# Fitting a nanobody to dihydrofolate reductase

The site on this Burkholderiaceae dihydrofolate reductase poses a mixed chemical problem. Hydrophobic side chains lie among acids, arginines and exposed backbone, so a nanobody must cover greasy surface without stranding polar groups. All structures and outcomes here are computed, and none comes from an assay.

Target sequence: MLNGKRISMIAAMARNRVIGAANDIPWRVPGEQRRFRQLTEGNLVVMGRRTFDSIGRPLPDRDVLVIGSRTVSIEGVLTCRSIQEAIEIISNDLRDEVFIAGGEQIYRQFLQYADTIYLTEIDLEPVGDTTFPDLPADFACVQKSHVAAPTAYTLMTYNRVLD

Starting nanobody: EVQLVESGGGLVQPGGSLRLSCAASGGTVSIFSMGWFRQAPGKEREFVAAIASSGGIIAYADSVKGRFTISADNSKNTAYLQMNSLKPEDTAVYYCAKLSFLTDPDWGQGTLVTVSS

Predicted complex (target, then binder):
């Protein structure tokens, strides 16, 4: 929760928790992009500049806020240069929920506010030193689905349990 | 818009080697995350190997570990797959892809690899 906004995080990681620092993960989960769109459509999606650059195309039907200390104006995209500026923009947004789409630094900065985490675990153990943050003890897994595929994956939803 | 062109496929005997190339061009080209996939006749497309320069990630499917090596040359916007100790079960159309968690992959047209005696 951030100034009355629900904060949701959406991420994919390997079984050993490795992620790309810019959320540029080298694996594919069939239908993941459709699921991401369905969850975020009509909402504000917050990401770091390297994550934005890694997608290389617009996200239709969503507003995007890009955070980066060296970020300049980008056509059709909200931009800011600090987490404090991002918090102000999020607080003034009229929608009830905001999505955090990474990368690593952005996940770490917003984890304290997160109400829900949509996490995909891919059955791979890549070499890498950038990891998804450990979940605080007050998160509980409320949905878990294992999908058998040539590269298997597990879809998990975690909610913060404060009530 | 990014375009991906694979090359280097062909016919090779079991135990042989091939090197596949994937050249990226057009649009806002960045090879932060590139992958190789393959599809044998009658099978679904499967993951082979991927490389992401952000965070230094390299991943391989278990079936190719120790035999295949993925690399990239960012100055040429090109990813490579060195395939050694090839087996008949490696026969497939090999596709390269620009990967992102947040968007659908950009796919190349594919290059055929046939491993037979």
């Amino acid at each position: 929760m951030l100034n009355g906004k629900r904060i949701s995080m959406i991420a994919a990681m390997a079984r050993n928790r490795v992620i790309g620092a810019a959320n540029d993960i080298p694996w594919r989960v069939p239908g993941e992009q459709r699921r991401f769109r369905q969850l975020t459509e009509g909402n504000l999606v917050v990401m770091g500049r390297r994550t934005f650059d890694s997608i290389g195309r617009p996200l239709p039907d969503r507003d995007v806020l890009v955070i980066g200390s060296r970020t300049v104006s980008i056509e059709g995209v909200l931009t800011c240069r600090s987490i404090q500026e991002a918090i102000e923009i999020i607080s003034n947004d009229l929608r009830d929920e905001v999505f955090i789409a990474g990368g690593e630094q952005i996940y770490r900065q917003f984890l304290q506010y997160a109400d829900t985490i949509y996490l995909t675990e891919i059955d791979l153990e890549p070499v890498g030193d950038t990891t998804f943050p450990d979940l605080p003890a007050d998160f509980a897994c409320v949905q878990k689905s294992h999908v058998a595929a040539p590269t298997a994956y597990t879809l998990m939803t975690y909610n913060r349990v404060l009530d | 818009e990014v375009q991906l062109v694979e090359s280097g496929g062909g016919l090779v005997q079991p135990g042989g080697s091939l090197r596949l190339s994937c050249a990226a061009s057009g649009g806002t080209v960045s090879i932060f995350s590139m992958g190789w996939f393959r599809q044998a006749p009658g099978k679904e497309r499967e993951f082979v190997a991927a490389i992401a320069s952000s965070g230094g990630i390299i991943a391989y499917a278990d079936s190719v570990k120790g035999r295949f090596t993925i690399s990239a040359d960012n100055s040429k916007n090109t990813a490579y797959l060195q395939m050694n100790s090839l087996k008949p079960e490696d026969t497939a159309v090999y596709y390269c892809a620009k990967l992102s968690f947040l968007t659908d992959p950009d796919w190349g047209q594919g290059t055929l690899v046939t491993v037979s005696s």

Numbering is sequential along each chain, not by an antibody scheme. Residues belong to the nanobody unless marked as the target's. Each mutant is built on and compared with the current lead, initially the starting design.

## I to R at position 58, F to K at 101

What do positive charges in CDR2 and CDR3 do? The model finds this mutant far less likely to bind and gives no reliable pose. I58 makes a backbone hydrogen bond with target V127, and F101 sits among target I10, A11, A12 and I25. Burying lysine in that largely nonpolar pocket is plausibly costly.

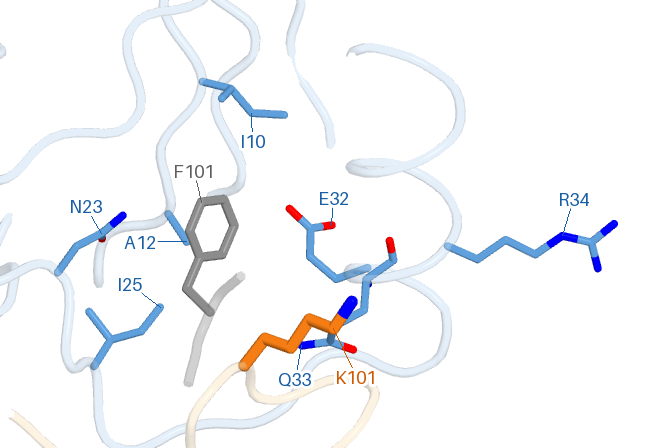
F to K at position 101, laid onto the earlier pose near target I10, I25 and E32, with the old side chain gray, the new orange and target residues blue. In every panel, a dashed line is a polar contact in that particular model; only those that persist from model to model count as bonds in the text.

## F to M at position 32, A to L at 52, L to R at 102, D to L at 106

How do edits across all three loops fare? Binding becomes less likely, by the model, and the pose is uncertain. Arginine replaces a leucine lying against hydrophobic target F36 and I55, while L106 cannot keep the salt bridge to target R57. Either could hurt.

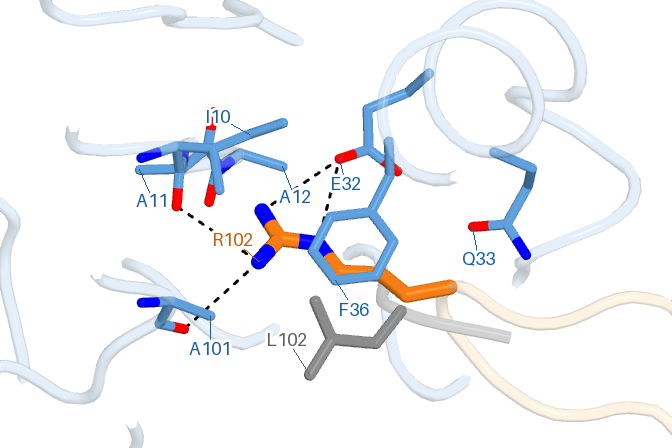
L to R at position 102, with target I10, E32 and F36.

## S to N at position 54, I to L at 58, L to E at 99, S to R at 100

Does CDR3 accept neighboring opposite charges? This mutant is predicted less likely to bind, with no settled placement. L99 rests on target P26 and W27, rings that probably suit glutamate poorly. The hydrogen bonds from S54 to target D24 may also suffer.

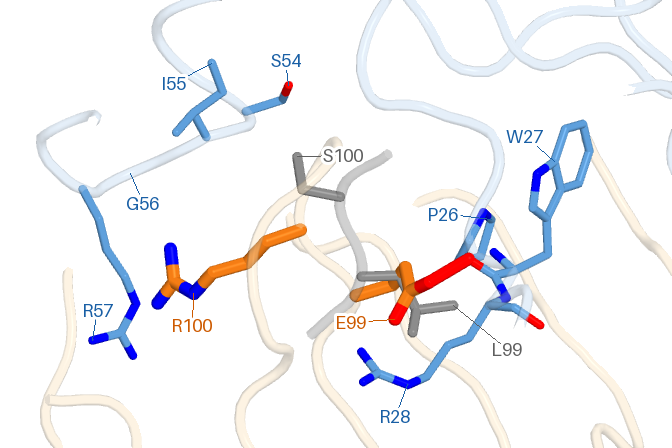
L to E at position 99 and S to R at 100, with target P26, W27 and R57.

## A to E at position 52, S to G at 54, G to S at 55, D to P at 104

What follows from reworking CDR2 and adding a CDR3 proline? The model rates binding less likely and cannot place the mutant confidently. Glycine removes the hydroxyl that bonds to target D24, and the edits at 55 and 104 may restrict backbone shape.

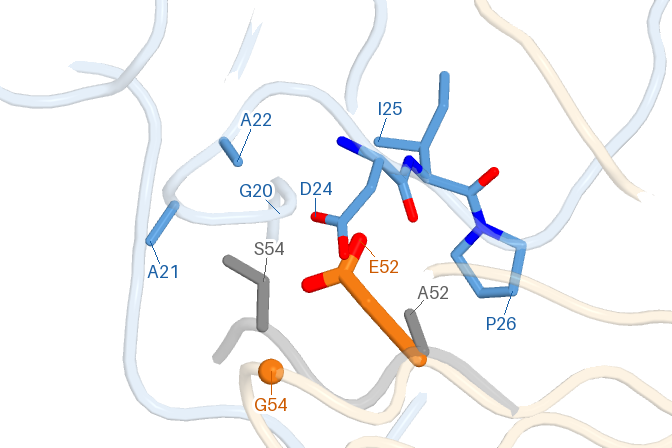
A to E at position 52 and S to G at 54, laid onto the earlier pose near target A21 and D24.

## S to A at position 33, M to I at 34

What does this CDR1 pair do? It is more likely to bind, by the model, and becomes the current lead. A33 gives up serine's hydrogen bonds to the target backbone and nestles against target D24 and P26, while I31 gains contact with target D53. I34 makes no lasting contact, so any effect is probably indirect.

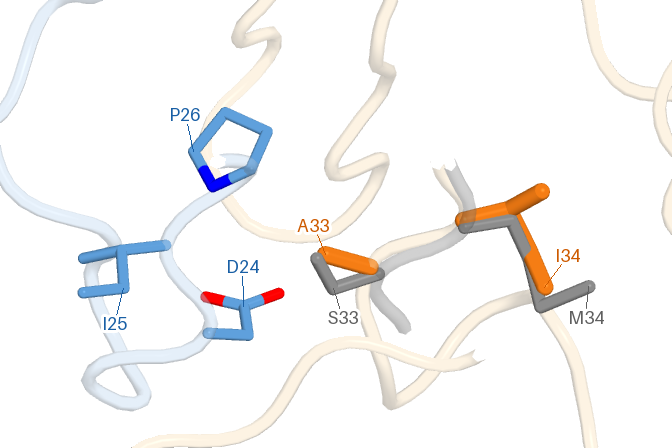
S to A at position 33 and M to I at 34, with target D24, I25 and P26.

## I to M at position 31, F to R at 32, K to R at 98, F to L at 101

How do these CDR1 and CDR3 swaps compare? Predicted binding is much less likely, and no dependable pose emerges. K98 hydrogen-bonds to the backbone of target S54 and I55, a fit that bulkier arginine may spoil. Leucine may also fill the F101 pocket poorly.

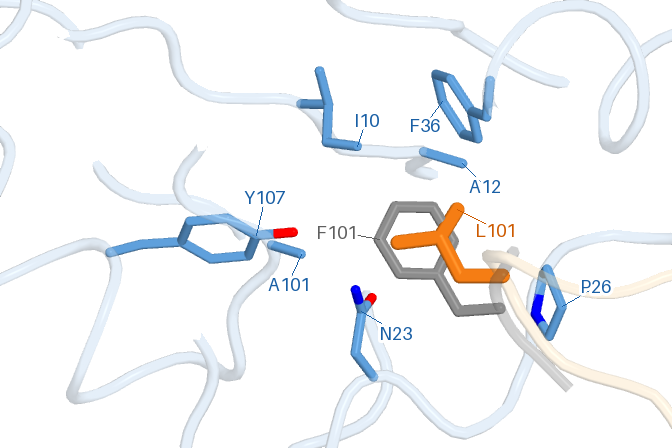
F to L at position 101, with target I10, A12 and F36.

## V to I at position 29, I to T at 31, I to V at 57, L to V at 99

Do modest size changes matter? By the model, this mutant is about as likely to bind, so the current lead stays. V57 keeps its contacts with target V18, P26 and P126. V99 holds target P26 but loses W27, and T31 only grazes the target, suggesting that the lost contacts are dispensable.

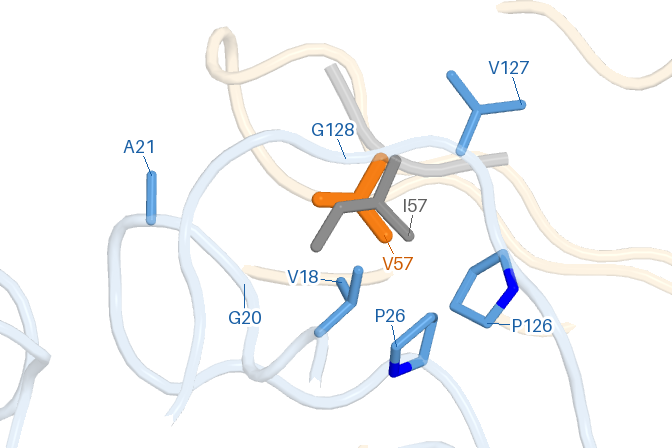
I to V at position 57, with target V18, P26 and P126.

## L to V at position 99, S to N at 100, F to M at 101, L to F at 102

What happens when this CDR3 stretch is rewritten? The mutant is predicted more likely to bind and takes over as the current lead. M101 occupies the pocket at target I10, A11 and E32. F102 keeps leucine's partners, target F36 and I55, and adds N23, T51 and A101. The N100 backbone bonds to target Q33. A flexible chain beside a broad ring may fill the cleft better, though no edit is tested alone.

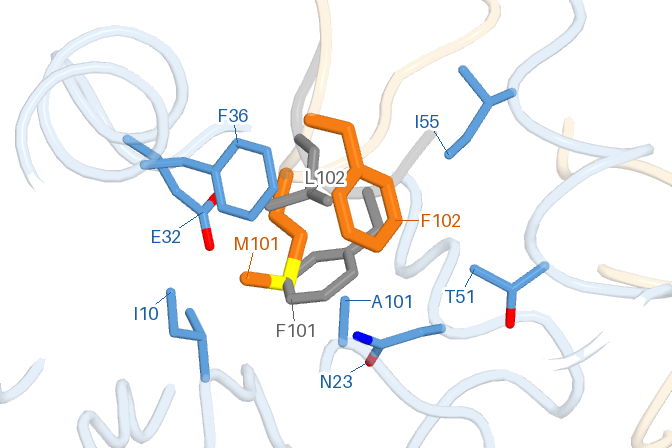
F to M at position 101 and L to F at 102, with target I10, F36 and I55.

## S to Y at position 54, P to W at 105

How are two aromatic rings received? The chance of binding falls sharply in the model, leaving the pose unresolved. S54 now only brushes target A21, A22 and R50, and P105 leans on target R28. The rings may crowd these spots, or CDR3 may miss proline's rigidity.

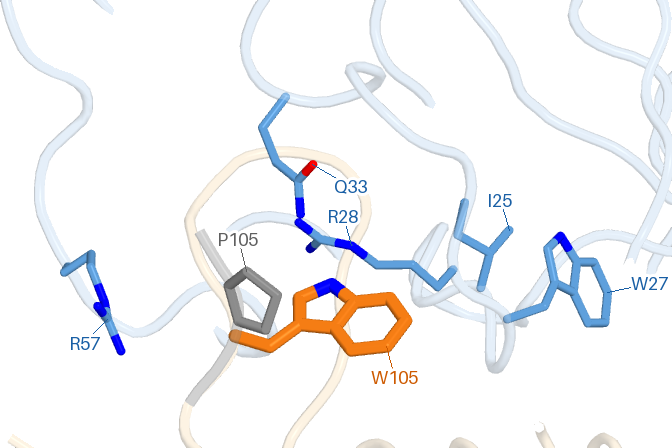
P to W at position 105, with target W27, R28 and Q33.

## V to I at position 29, I to T at 31, A to E at 52, I to V at 57

How do these previously tried edits combine? The model judges the mutant more likely to bind, making it the current lead. Where A52 has no stable contact, E52 lies against target G20 and A21 and hydrogen-bonds to the backbone of A21 and A22, despite the nearby negative D24. V57 shifts to target I25. The other edits belong to an earlier neutral mutant, which points toward E52, but the background differs and E52 also appears in a losing combination.

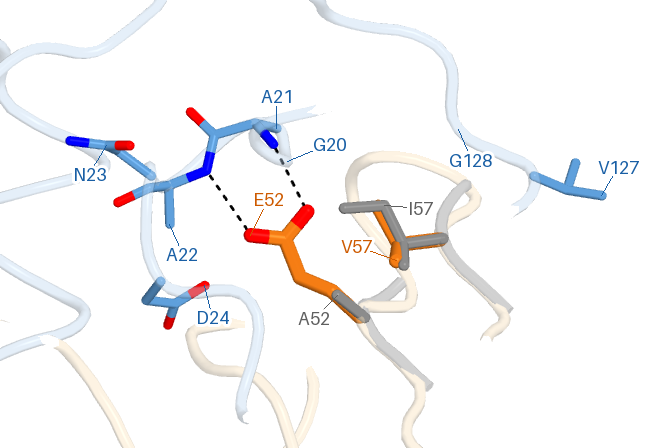
I to V at position 57 and A to E at 52, with target G20, A21, A22 and D24.

## G to Y at position 35, G to F at 56, V to I at 99, D to Q at 104

Is there room for larger residues? This mutant is far less likely to bind, by the model, and lacks a trustworthy pose. G35 skims target P26, and G56 skims the target's V127 to D129 loop. Rings may clash there or distort the nanobody.

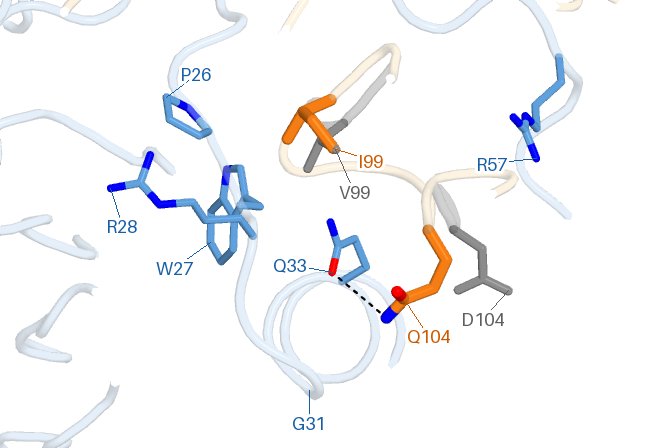
V to I at position 99 and D to Q at 104, with target P26 and R57.

## T to S at position 31, E to S at 52, S to R at 54, I to T at 58

What comes of these polar replacements? The model makes binding much less likely. S52 touches target P26 but loses glutamate's hydrogen bonds, and R54 approaches the like-charged target R50. Backbone bonds from position 58 to target V127 and from G55 to target D129 vanish, suggesting that CDR2 slips.

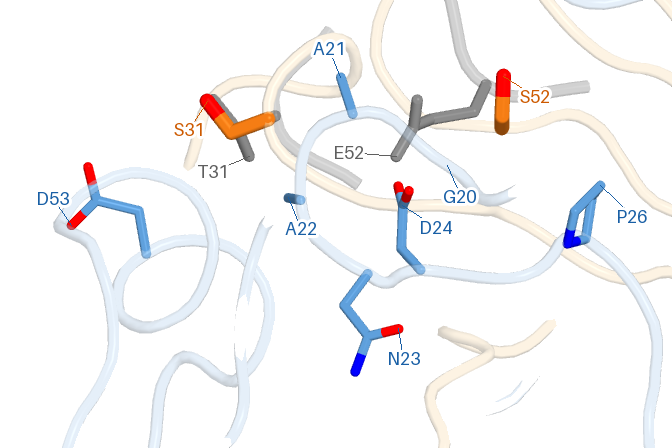
E to S at position 52 and T to S at 31, with target A21, A22 and D53.

## T to A at position 31, F to Y at 32, S to W at 54, T to V at 103

What does trading away small hydroxyl side chains do? Predicted likelihood of binding drops steeply. W54 gains packing on target A21 and R50, but V103 cannot keep threonine's hydrogen bond to target R57. G55 loses its bond to target D129, and K98 its bond to target S54. The new contacts apparently fail to compensate.

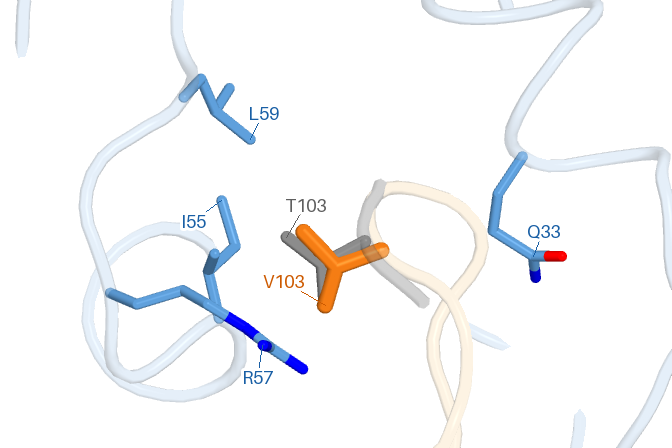
T to V at position 103, with target I55, R57 and L59.

## F to H at position 32, V to T at 99, M to L at 101, T to L at 103

How does CDR3 handle more leucine? The mutant comes out far less likely to bind in the model. L101 leaves target I10 and A11 for F36, perhaps because a branched chain reaches less deeply. L103 gains target L59 and P60, but positions 103 and 104 both stop hydrogen-bonding to target R57.

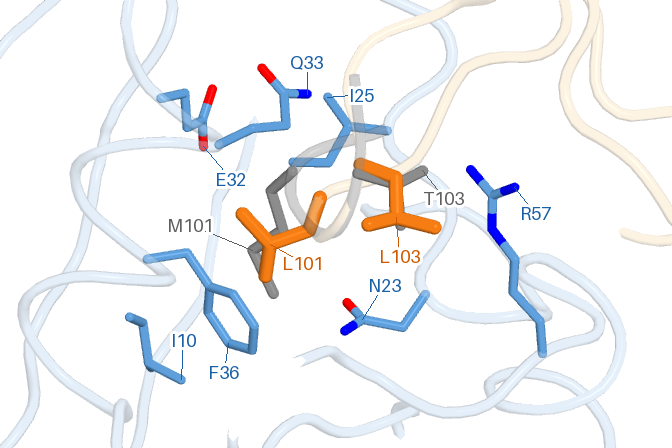
M to L at position 101 and T to L at 103, with target I10, F36 and R57.

## G to H at position 56, I to M at 58, N to T at 100, F to H at 102

Can histidines serve in these loops? By the model, binding is much less likely, with no convincing pose. Histidine is more polar than F102 and probably suits target F36 and I55 less well. The CDR2 edits may also disturb backbone pairing with target V127.

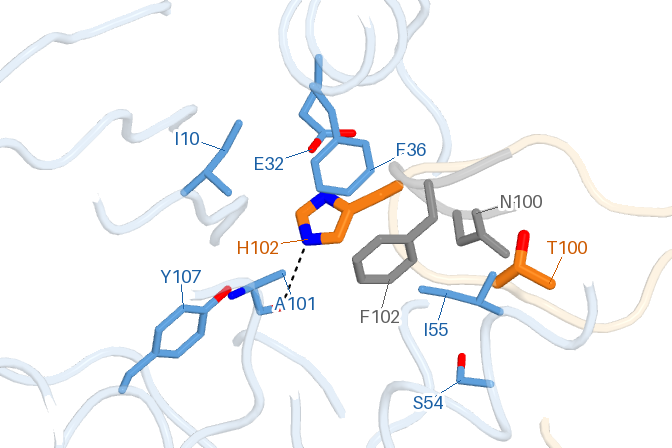
F to H at position 102 and N to T at 100, with target F36, I55 and Y107.

## A to E at position 33, G to L at 35, G to H at 55, D to K at 104

What if alanine and glycines grow while a charge reverses? This mutant is predicted far less likely to bind, and its placement is unclear. E33 would bring an acid beside target D24, and K104 a base beside target R57. H55 may upset glycine's backbone bond to target D129.

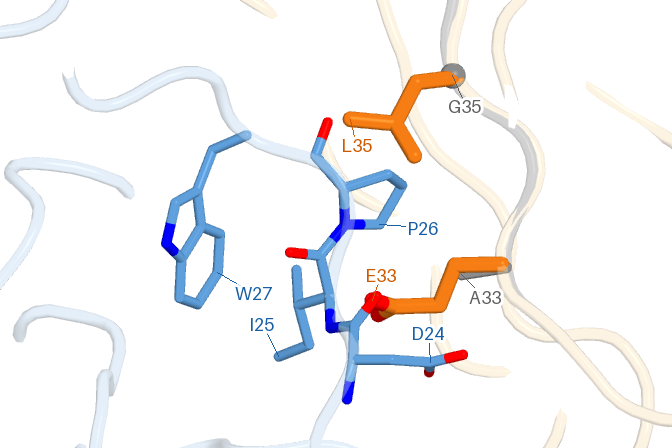
A to E at position 33 and G to L at 35, laid onto the earlier pose near target D24 and P26.

## F to Q at position 102, T to D at 103

How does a more polar CDR3 fare? The model considers it less likely to bind. D103 forms a salt bridge with target R57, and Q102 hydrogen-bonds to target R37 and R62. However, Q102 leaves target F36 and T51, and M101 loses target A11. The polar gains seem not to repay the lost packing.

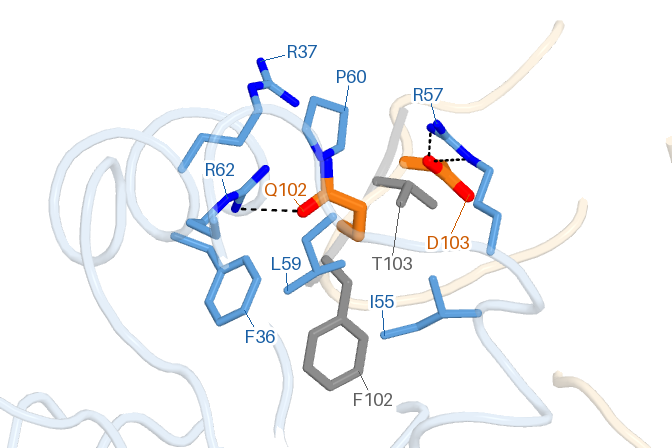
F to Q at position 102 and T to D at 103, with target F36, R37, R57 and R62.

## What this target wants

The best design is the mutant that adds I29, T31, E52 and V57 to the retained A33, I34, V99, N100, M101 and F102. It has a confidently modelled interface and is predicted far more likely to bind than the start.

Final nanobody: EVQLVESGGGLVQPGGSLRLSCAASGGTISTFAIGWFRQAPGKEREFVAAIESSGGVIAYADSVKGRFTISADNSKNTAYLQMNSLKPEDTAVYYCAKVNMFTDPDWGQGTLVTVSS

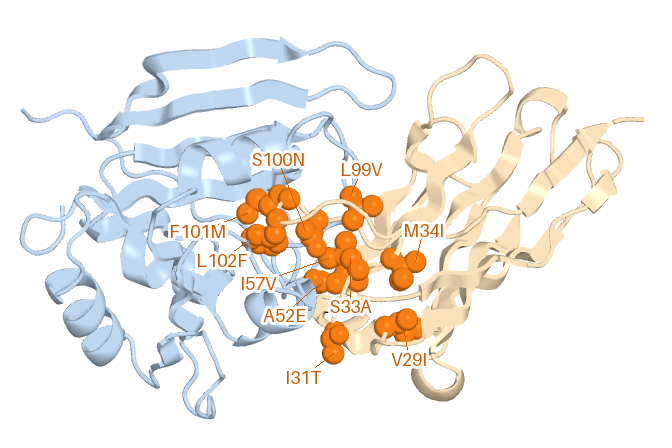
The final complex, with the target pale blue, the nanobody pale orange and side chains that differ from the start as orange spheres.

The predictions favor a hydrophobic CDR3 tip, with methionine at 101 against target I10 and A11 and phenylalanine at 102 against target F36 and I55. Around it, they favor polar anchors: K98 to the backbone of target S54 and I55, and T103, the D104 backbone and D106 to target R57. Small nonpolar residues at 33 and 99 suit the target's D24 to P26 loop. In CDR2, the favored design has E52 bonding to the target's A21 and A22 backbone, while G55 and I58 pair with target D129 and V127.

The predictions disfavor mutants with polar or charged residues at 101 or 102, leucine at 101, bulk at 54, or replacements for the glycines at 35, 55 and 56. Because edits always come in groups, these preferences remain inferences.